Q: The target is a BRCT domain-containing protein from Pentapetalae.

Target sequence: MMNTKPFQGTNVFMSRNLVPPEIFDMLHDALKQNGAQVFLCCDPSRNGPHDYHVISSSDHEKFDDLRAKGCQLVGPQCVVYCAKERRPLPEQGYTCCLAMDGVKVLASGFEMDEKAEIEKLVTSMAGILQTKASPDVSFVVVKNVLAAKYKWALNTLKKPIVSISWLYQCRNEHRVVPQDSFRVLPFSGLTICVTGILADERKEMQEHIMQNGGNYSAELTKKCTHLIAEISFALIKEHLQLPF

Starting minibinder sequence: GRRWAVVIFYDRPREEFTIEIVSPRAPPVAATVAYGSRIERRLVTDDGVIIDLVAEVYRDGDDLVLDLTITLPDGRFRMRVRLGDDPATYERLN

Structure prediction before any mutation:
């Protein structure tokens, strides 16, 4: 369409309290030149599907109120990027595009298509997807404990090692969310068959495996990654470790 | 007596078994054995326990077989893991 502008049909609310003054005029021009209707105010009641609020940081006190009202939020970098690429403002879920500003993420154990999706998630939040292990990595995302960079991340980097669910939750909440519930557990991604153990201890071992992120298999199948066989006595759960 | 377990992992891309011997209050000791190989290893835990390990990996028809002998202070334990059609099998030989 020869006259379709990327921000046509949008209402963009831009308050001087929420946007640094040094970039305000540039953002205002970028929005207007690309077809947005710009309002120089903060109005949390404007929370429709075509309404956007520009906010430069998730640390602003108005961030939580705008989010609680269901407003679509965009960062200055998102506006500039969309204007340059002639793309519409992103759908809700990507609208706080500064959530990972200054954050470096390393991904390990994923296929190429999965890494492309991870890169889109990280960069849409203004983060950087690293390609090599380095001490300035802030988070490591692994598919399971068999990932090539897992041991390095655990023993050397000592930064959070999390599942991809953490990335999706960061997108959904428009912030770097607390990582504790997303930390990769010692048996994450493993399917473990346990044999040579008495029936009462088998239930406890099954619970221990599942509590540590693993899948328990009653039979040794091709899906099993590990076989644990007790040789002389029941396993001591605190010393059961599977990383290679 | 002390509790001992063996953890067996098959690394399909490398065609190698990793065999870890796990006990309380000491780090695991481990060895790897590749397809078509036989190894004999003496492993010593951090607390000084001597473990002798004999492992052999061979093919029996379409099946991949690991024969494993672990000698602990408590005795000698022989076992076989067979990776073939589902289900795979584990068998204590003594």

A: Every structure and every effect on binding discussed here is a computed prediction, not a measurement.

Q: What happens with Ser23Tyr, in a binder loop?

A: It is expected to reduce affinity. Ser23 only grazes the target's His239, and tyrosine finds no steady partner. Some contacts form elsewhere, but binder Arg3 stops packing against target Phe233 and Ala234, and binder Trp4 loses its backbone hydrogen bond to target Ile231. The cost may therefore be indirect.

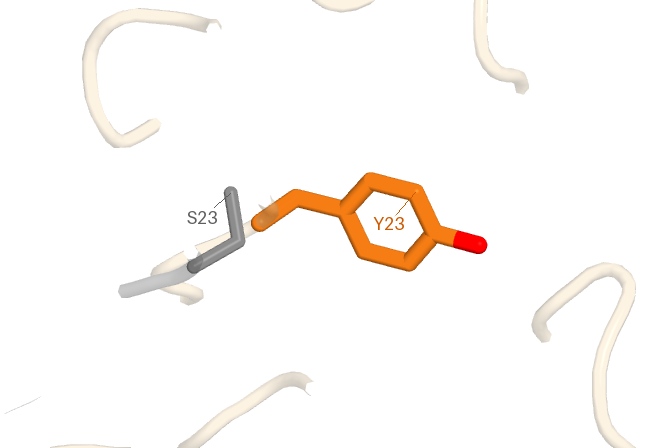
Ser23Tyr, with the old side chain gray and the new one orange; target residues, blue in close-ups, are too distant to appear here. Each close-up shows one of several predicted models, with close polar atoms joined by dashes; a bond that most other predictions lack is treated as absent in the text.

Q: What about Phe9Ser, in the binder's first strand?

A: The replacement is predicted to be tolerated. Phenylalanine rests against the target's Leu146, His226 and Phe244, while serine keeps only His226. A few contacts elsewhere also go, so the ring seems dispensable. The starting design remains the template.

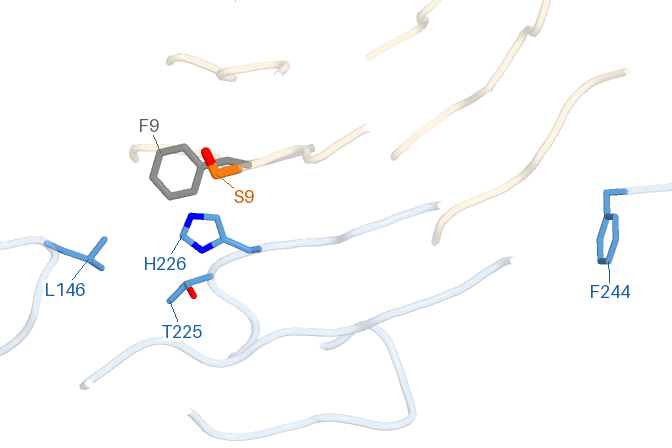
Phe9Ser beside target Leu146, Thr225, His226 and Phe244.

Q: How does the binder fare with Pro87Gly, in a loop?

A: Predicted affinity is about the same. Proline skims the target's Glu219 and Leu220, and the more flexible glycine skims its Lys222. Hydrogen bonding to Lys222 passes from binder Asp86 to Asp85, and binder Ala88 loses its backbone bond to Leu220.

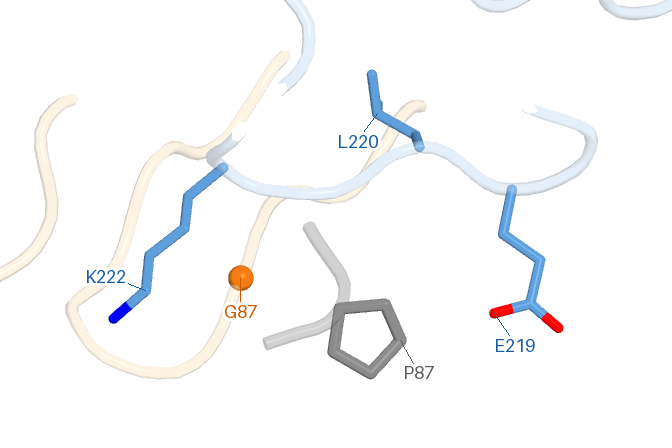
Pro87Gly near target Glu219, Leu220 and Lys222.

Q: And Arg3Leu, in the binder's N-terminal loop?

A: This is predicted to destabilize the complex. Arginine lies against the target's Phe233 and Ala234 and hydrogen-bonds to the Ala234 backbone. With leucine, the binder cannot be placed reliably. A hydrocarbon side chain cannot donate that bond, which may be part of the reason.

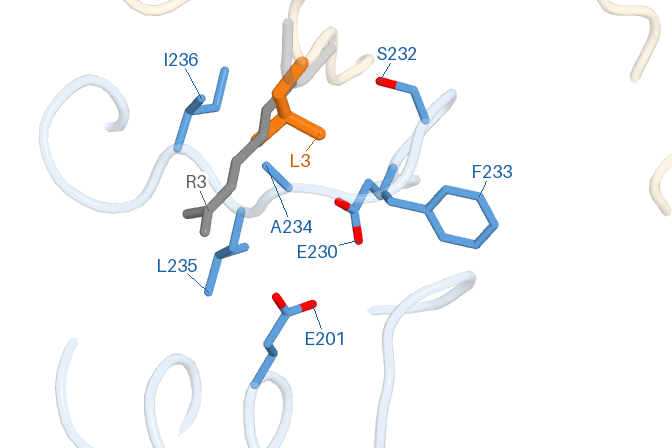
Arg3Leu with target Glu201, Glu230 and the stretch from Ser232 to Ile236.

Q: What does Arg3Val do at the same position?

A: Valine is also predicted to be damaging, and the binding mode is again uncertain. Both replacements remove arginine's reach, charge and hydrogen bonding, suggesting that hydrophobic bulk alone does not suit this site.

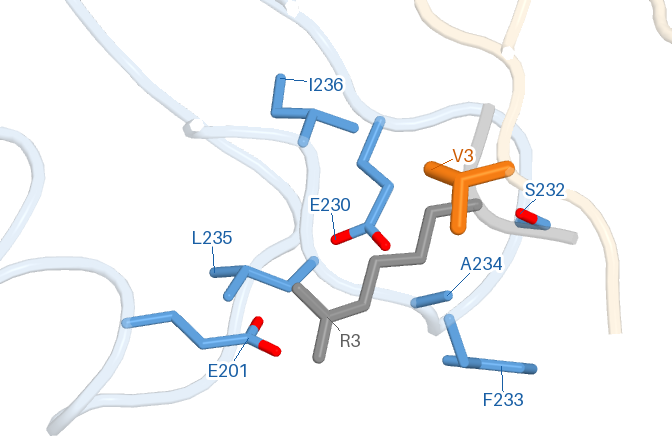
Arg3Val among target residues including Glu201, Glu230, Phe233 and Ala234.

Q: Suppose the binder's first strand takes Val6Ile and Val7Tyr together?

A: The pair is expected to reduce affinity. In the template, Val6 pairs backbone to backbone with target Ala229 and nestles against it and Ile231, while Val7 meets target Ile228. The variant has no dependable pose. Larger side chains may crowd the paired strands, but neither replacement can be blamed alone.

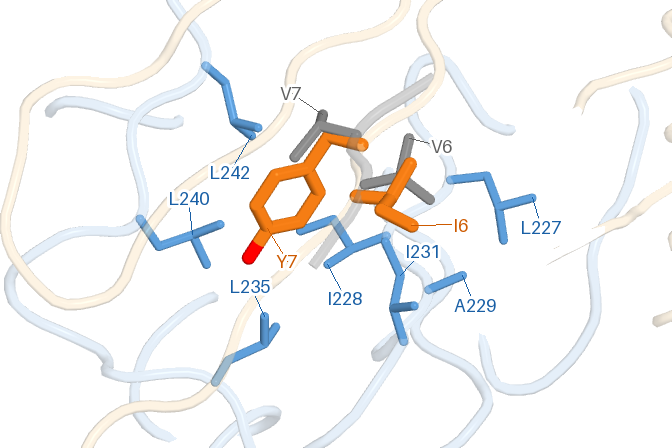
Val6Ile and Val7Tyr laid onto the template's pose, with target residues including Ile228, Ala229 and Ile231.

Q: What comes of Arg92Lys, in the binder's eighth strand?

A: Little change in affinity is expected. Arginine only brushes the target's Glu230 and Ile231, and lysine keeps the positive charge without making a lasting contact. There appears to be little to lose here.

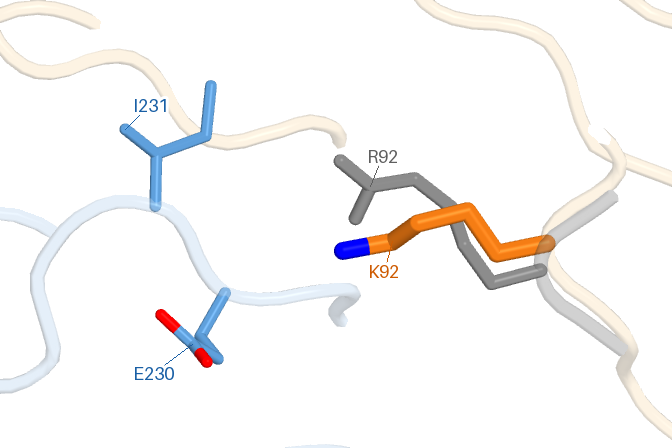
Arg92Lys near target Glu230 and Ile231.

Q: Back in the binder's first strand, what about Phe9Leu?

A: Leucine is predicted to destabilize the complex. No trustworthy pose shows what becomes of the ring's contacts with target Leu146, His226 and Phe244. Since serine is tolerated, losing the ring is not a sufficient reason, and the result stays unexplained.

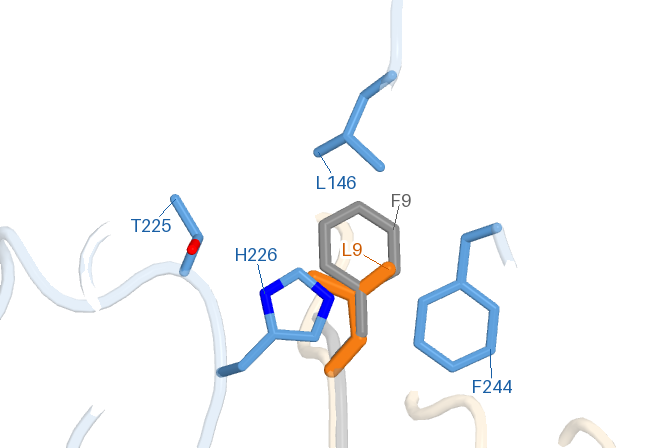
Phe9Leu with target Leu146, Thr225, His226 and Phe244.

Q: How about Gly84Asn in a binder loop, with Thr89Val in the eighth strand?

A: Together they are predicted to be tolerated. Position 84 gives up its backbone hydrogen bond to target Lys222, while position 89 stays at the fringe of target Leu220. Binder Ala88 again loses its backbone bond to Leu220, so neither bond looks essential. The template is unchanged.

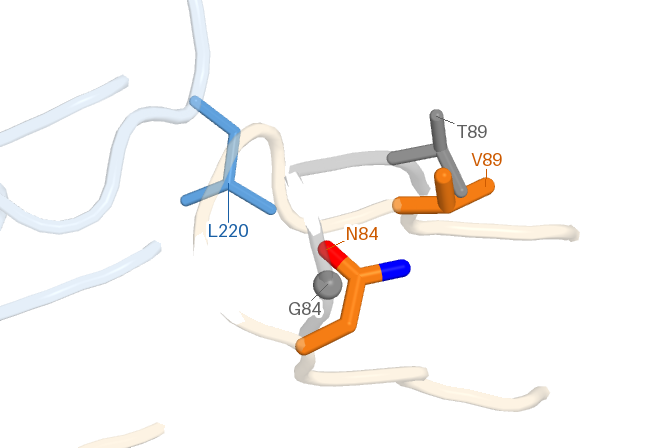
Gly84Asn and Thr89Val with target Leu220.

Q: What is the result of Pro87Thr, at the binder loop position already tried with glycine?

A: It is expected to enhance affinity, and it joins the template. Threonine trades proline's glancing contact with target Glu219 and Leu220 for an equally faint one with Lys222. The losses at binder Asp86 and Ala88 match those with glycine, but here binder Ile70 gains packing against target Ile231. That hydrophobic contact may help; threonine's own contacts do not explain the gain.

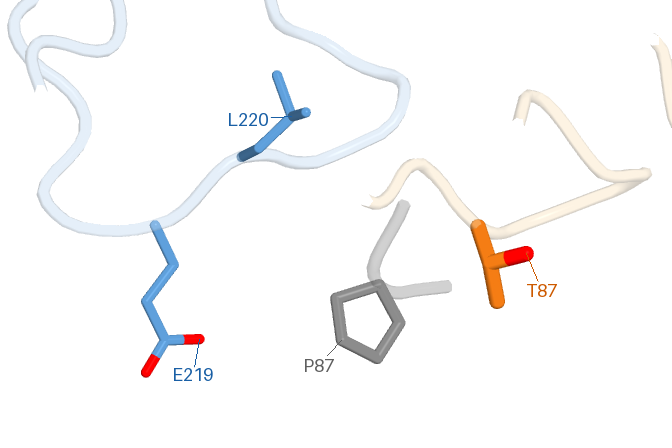
Pro87Thr near target Glu219 and Leu220.

Q: On that template, what does Tyr10Ile do in the first strand?

A: It is predicted to stabilize the complex and is carried forward. Tyrosine hardly reaches target Thr225, whereas isoleucine forms a backbone-to-backbone hydrogen bond with it. Binder Arg12 also gains bonds to the backbone of target Lys222 and Cys224, as does binder Arg3 to that of target Phe233. Beta-branched residues favor strand geometry, so isoleucine plausibly helps extend the pairing.

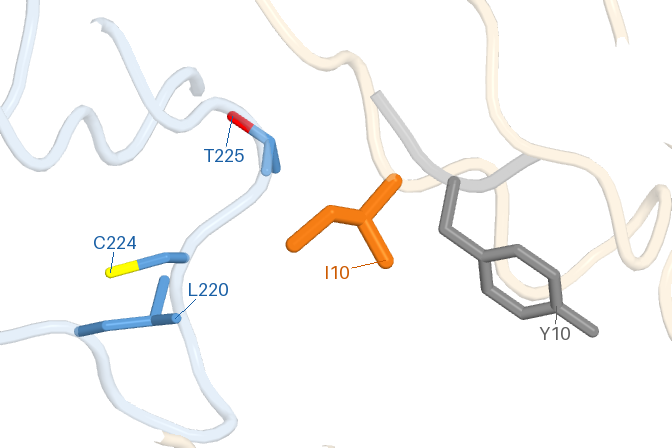
Tyr10Ile beside target Leu220, Cys224 and Thr225.

Q: What about Arg2Gln with Asp86Trp, both in binder loops?

A: The predicted effect is neutral, so neither is kept. Gln2 makes a backbone hydrogen bond to target Ser232, which arginine only grazes in this template. Trp86 exchanges a salt bridge to target Lys222 for packing across Leu220, Thr221 and Lys222. The pose shifts, and gains and losses elsewhere may cancel.

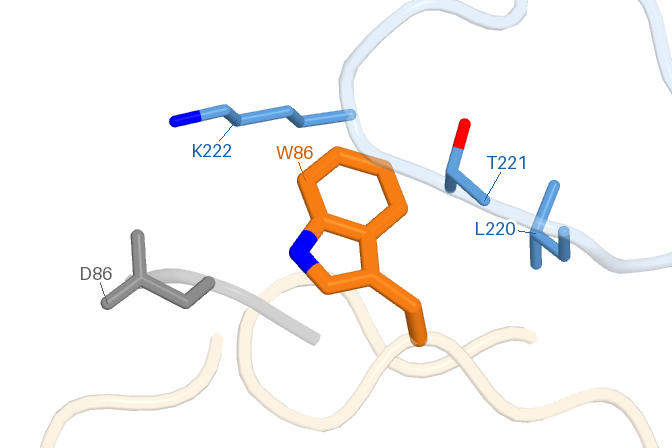
Asp86Trp with target Leu220, Thr221 and Lys222, the old binder laid onto the new pose.

Q: And reversing a charge in the binder's eighth strand, with Arg92Glu?

A: That is predicted to be tolerated, with no advantage. Arginine has no steady partner in this template, and glutamate only just reaches target Glu230. Binder Ala5 loses contact with target Ile236. As in the lysine trial, position 92 looks peripheral.

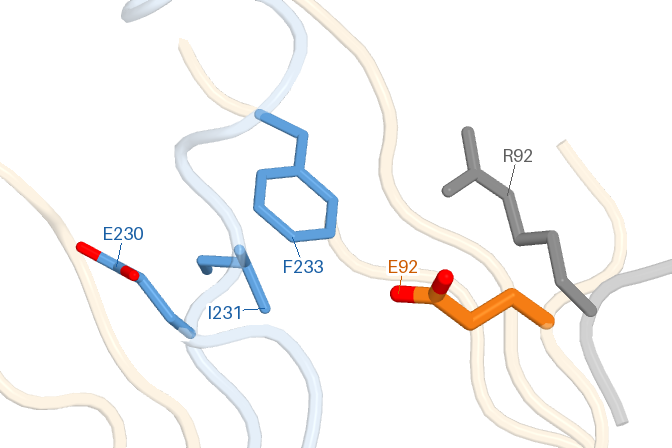
Arg92Glu near target Glu230, Ile231 and Phe233.

Q: How does Glu20Gln fare, in the binder's second strand?

A: Affinity is expected to stay about level. The now uncharged side chain moves from target Phe244 to Pro243, which binder Val7, Phe9 and Thr18 also come to touch. Losses elsewhere, including binder Arg3's salt bridge to target Glu230, may offset that packing.

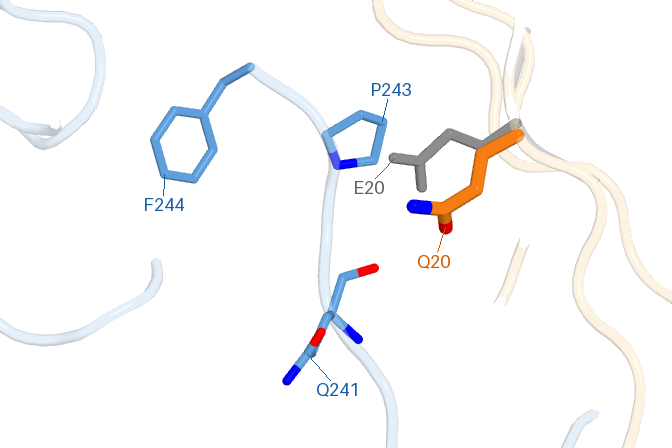
Glu20Gln beside target Gln241, Pro243 and Phe244.

Q: What happens with Phe9Pro, in the binder's first strand?

A: Proline is predicted to be tolerated, though it is not adopted. The ring's packing against target Leu146, His226 and Phe244 gives way to faint contact with Thr225 and His226. The pose shifts, and binder Arg3 moves from target Phe233 and Ala234 to Ile236 and Glu238, perhaps compensating.

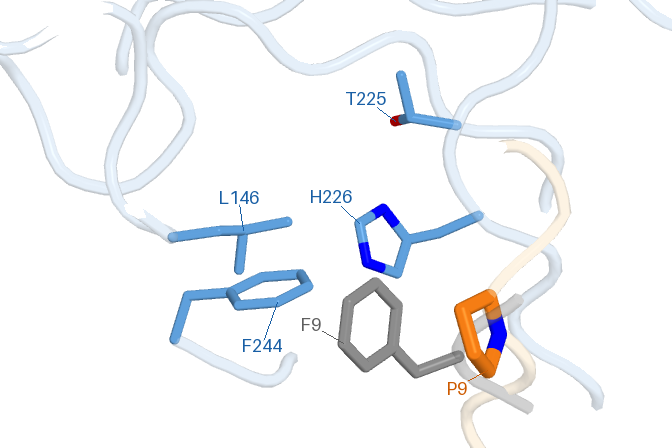
Phe9Pro with target Leu146, Thr225, His226 and Phe244.

Q: And Val6Ala with Phe9Glu, in that same strand?

A: The combination is predicted to be advantageous, and both enter the template. Ala6 keeps the backbone bond to target Ala229, while its packing moves from Ala229 to Ile231. Glu9 retains contact with target His226 and swaps Leu146 and Phe244 for a salt bridge with Lys151, on a target helix. Binder Arg3 leaves target Phe233 and Ala234 and gains contacts with Glu230, Glu238 and Leu240. The charge pairing and the smaller side chain could each help, but no trial separates them.

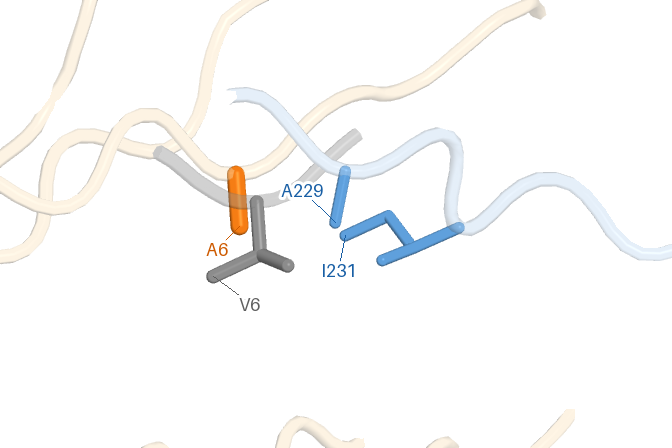
Val6Ala beside target Ala229 and Ile231.

Q: Which design is best overall?

A: The one carrying Val6Ala, Phe9Glu, Tyr10Ile and Pro87Thr. It is predicted to bind far better than the start, with a confidently modelled interface.

Its sequence: GRRWAAVIEIDRPREEFTIEIVSPRAPPVAATVAYGSRIERRLVTDDGVIIDLVAEVYRDGDDLVLDLTITLPDGRFRMRVRLGDDTATYERLN

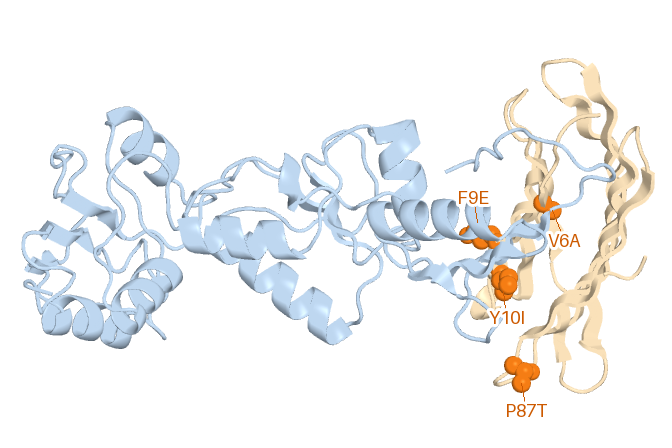
The whole final complex, with the target pale blue, the binder pale orange and the side chains that differ from the start as orange spheres.

Q: What does this target want from a binder?

A: The predictions favor an extended strand pairing, with the backbones of binder Trp4, Ala6, Ile8 and Ile10 bonded to target Ile231, Ala229, Leu227 and Thr225. Isoleucine suits position 10 better than tyrosine, and a small residue at 6 is favored together with glutamate at 9, facing target Lys151.

Around that pairing, the best model has hydrophobic cover. Binder Trp4, Ala6, Ile70, Leu72 and Phe77 surround target Ile231, while binder Ile8 and Tyr90 meet target Leu227, although most of these positions are never varied.

Binder position 3 favors arginine, whose long, positive side chain ends up bridging target Glu201 and Glu230. At binder position 87, threonine is preferred to proline or glycine, while the replacements tried at 2, 20, 84, 86, 89 and 92 make little difference. In the binder, the predictions argue against leucine or valine at 3, leucine at 9, tyrosine at 23, and enlarging 6 and 7 together.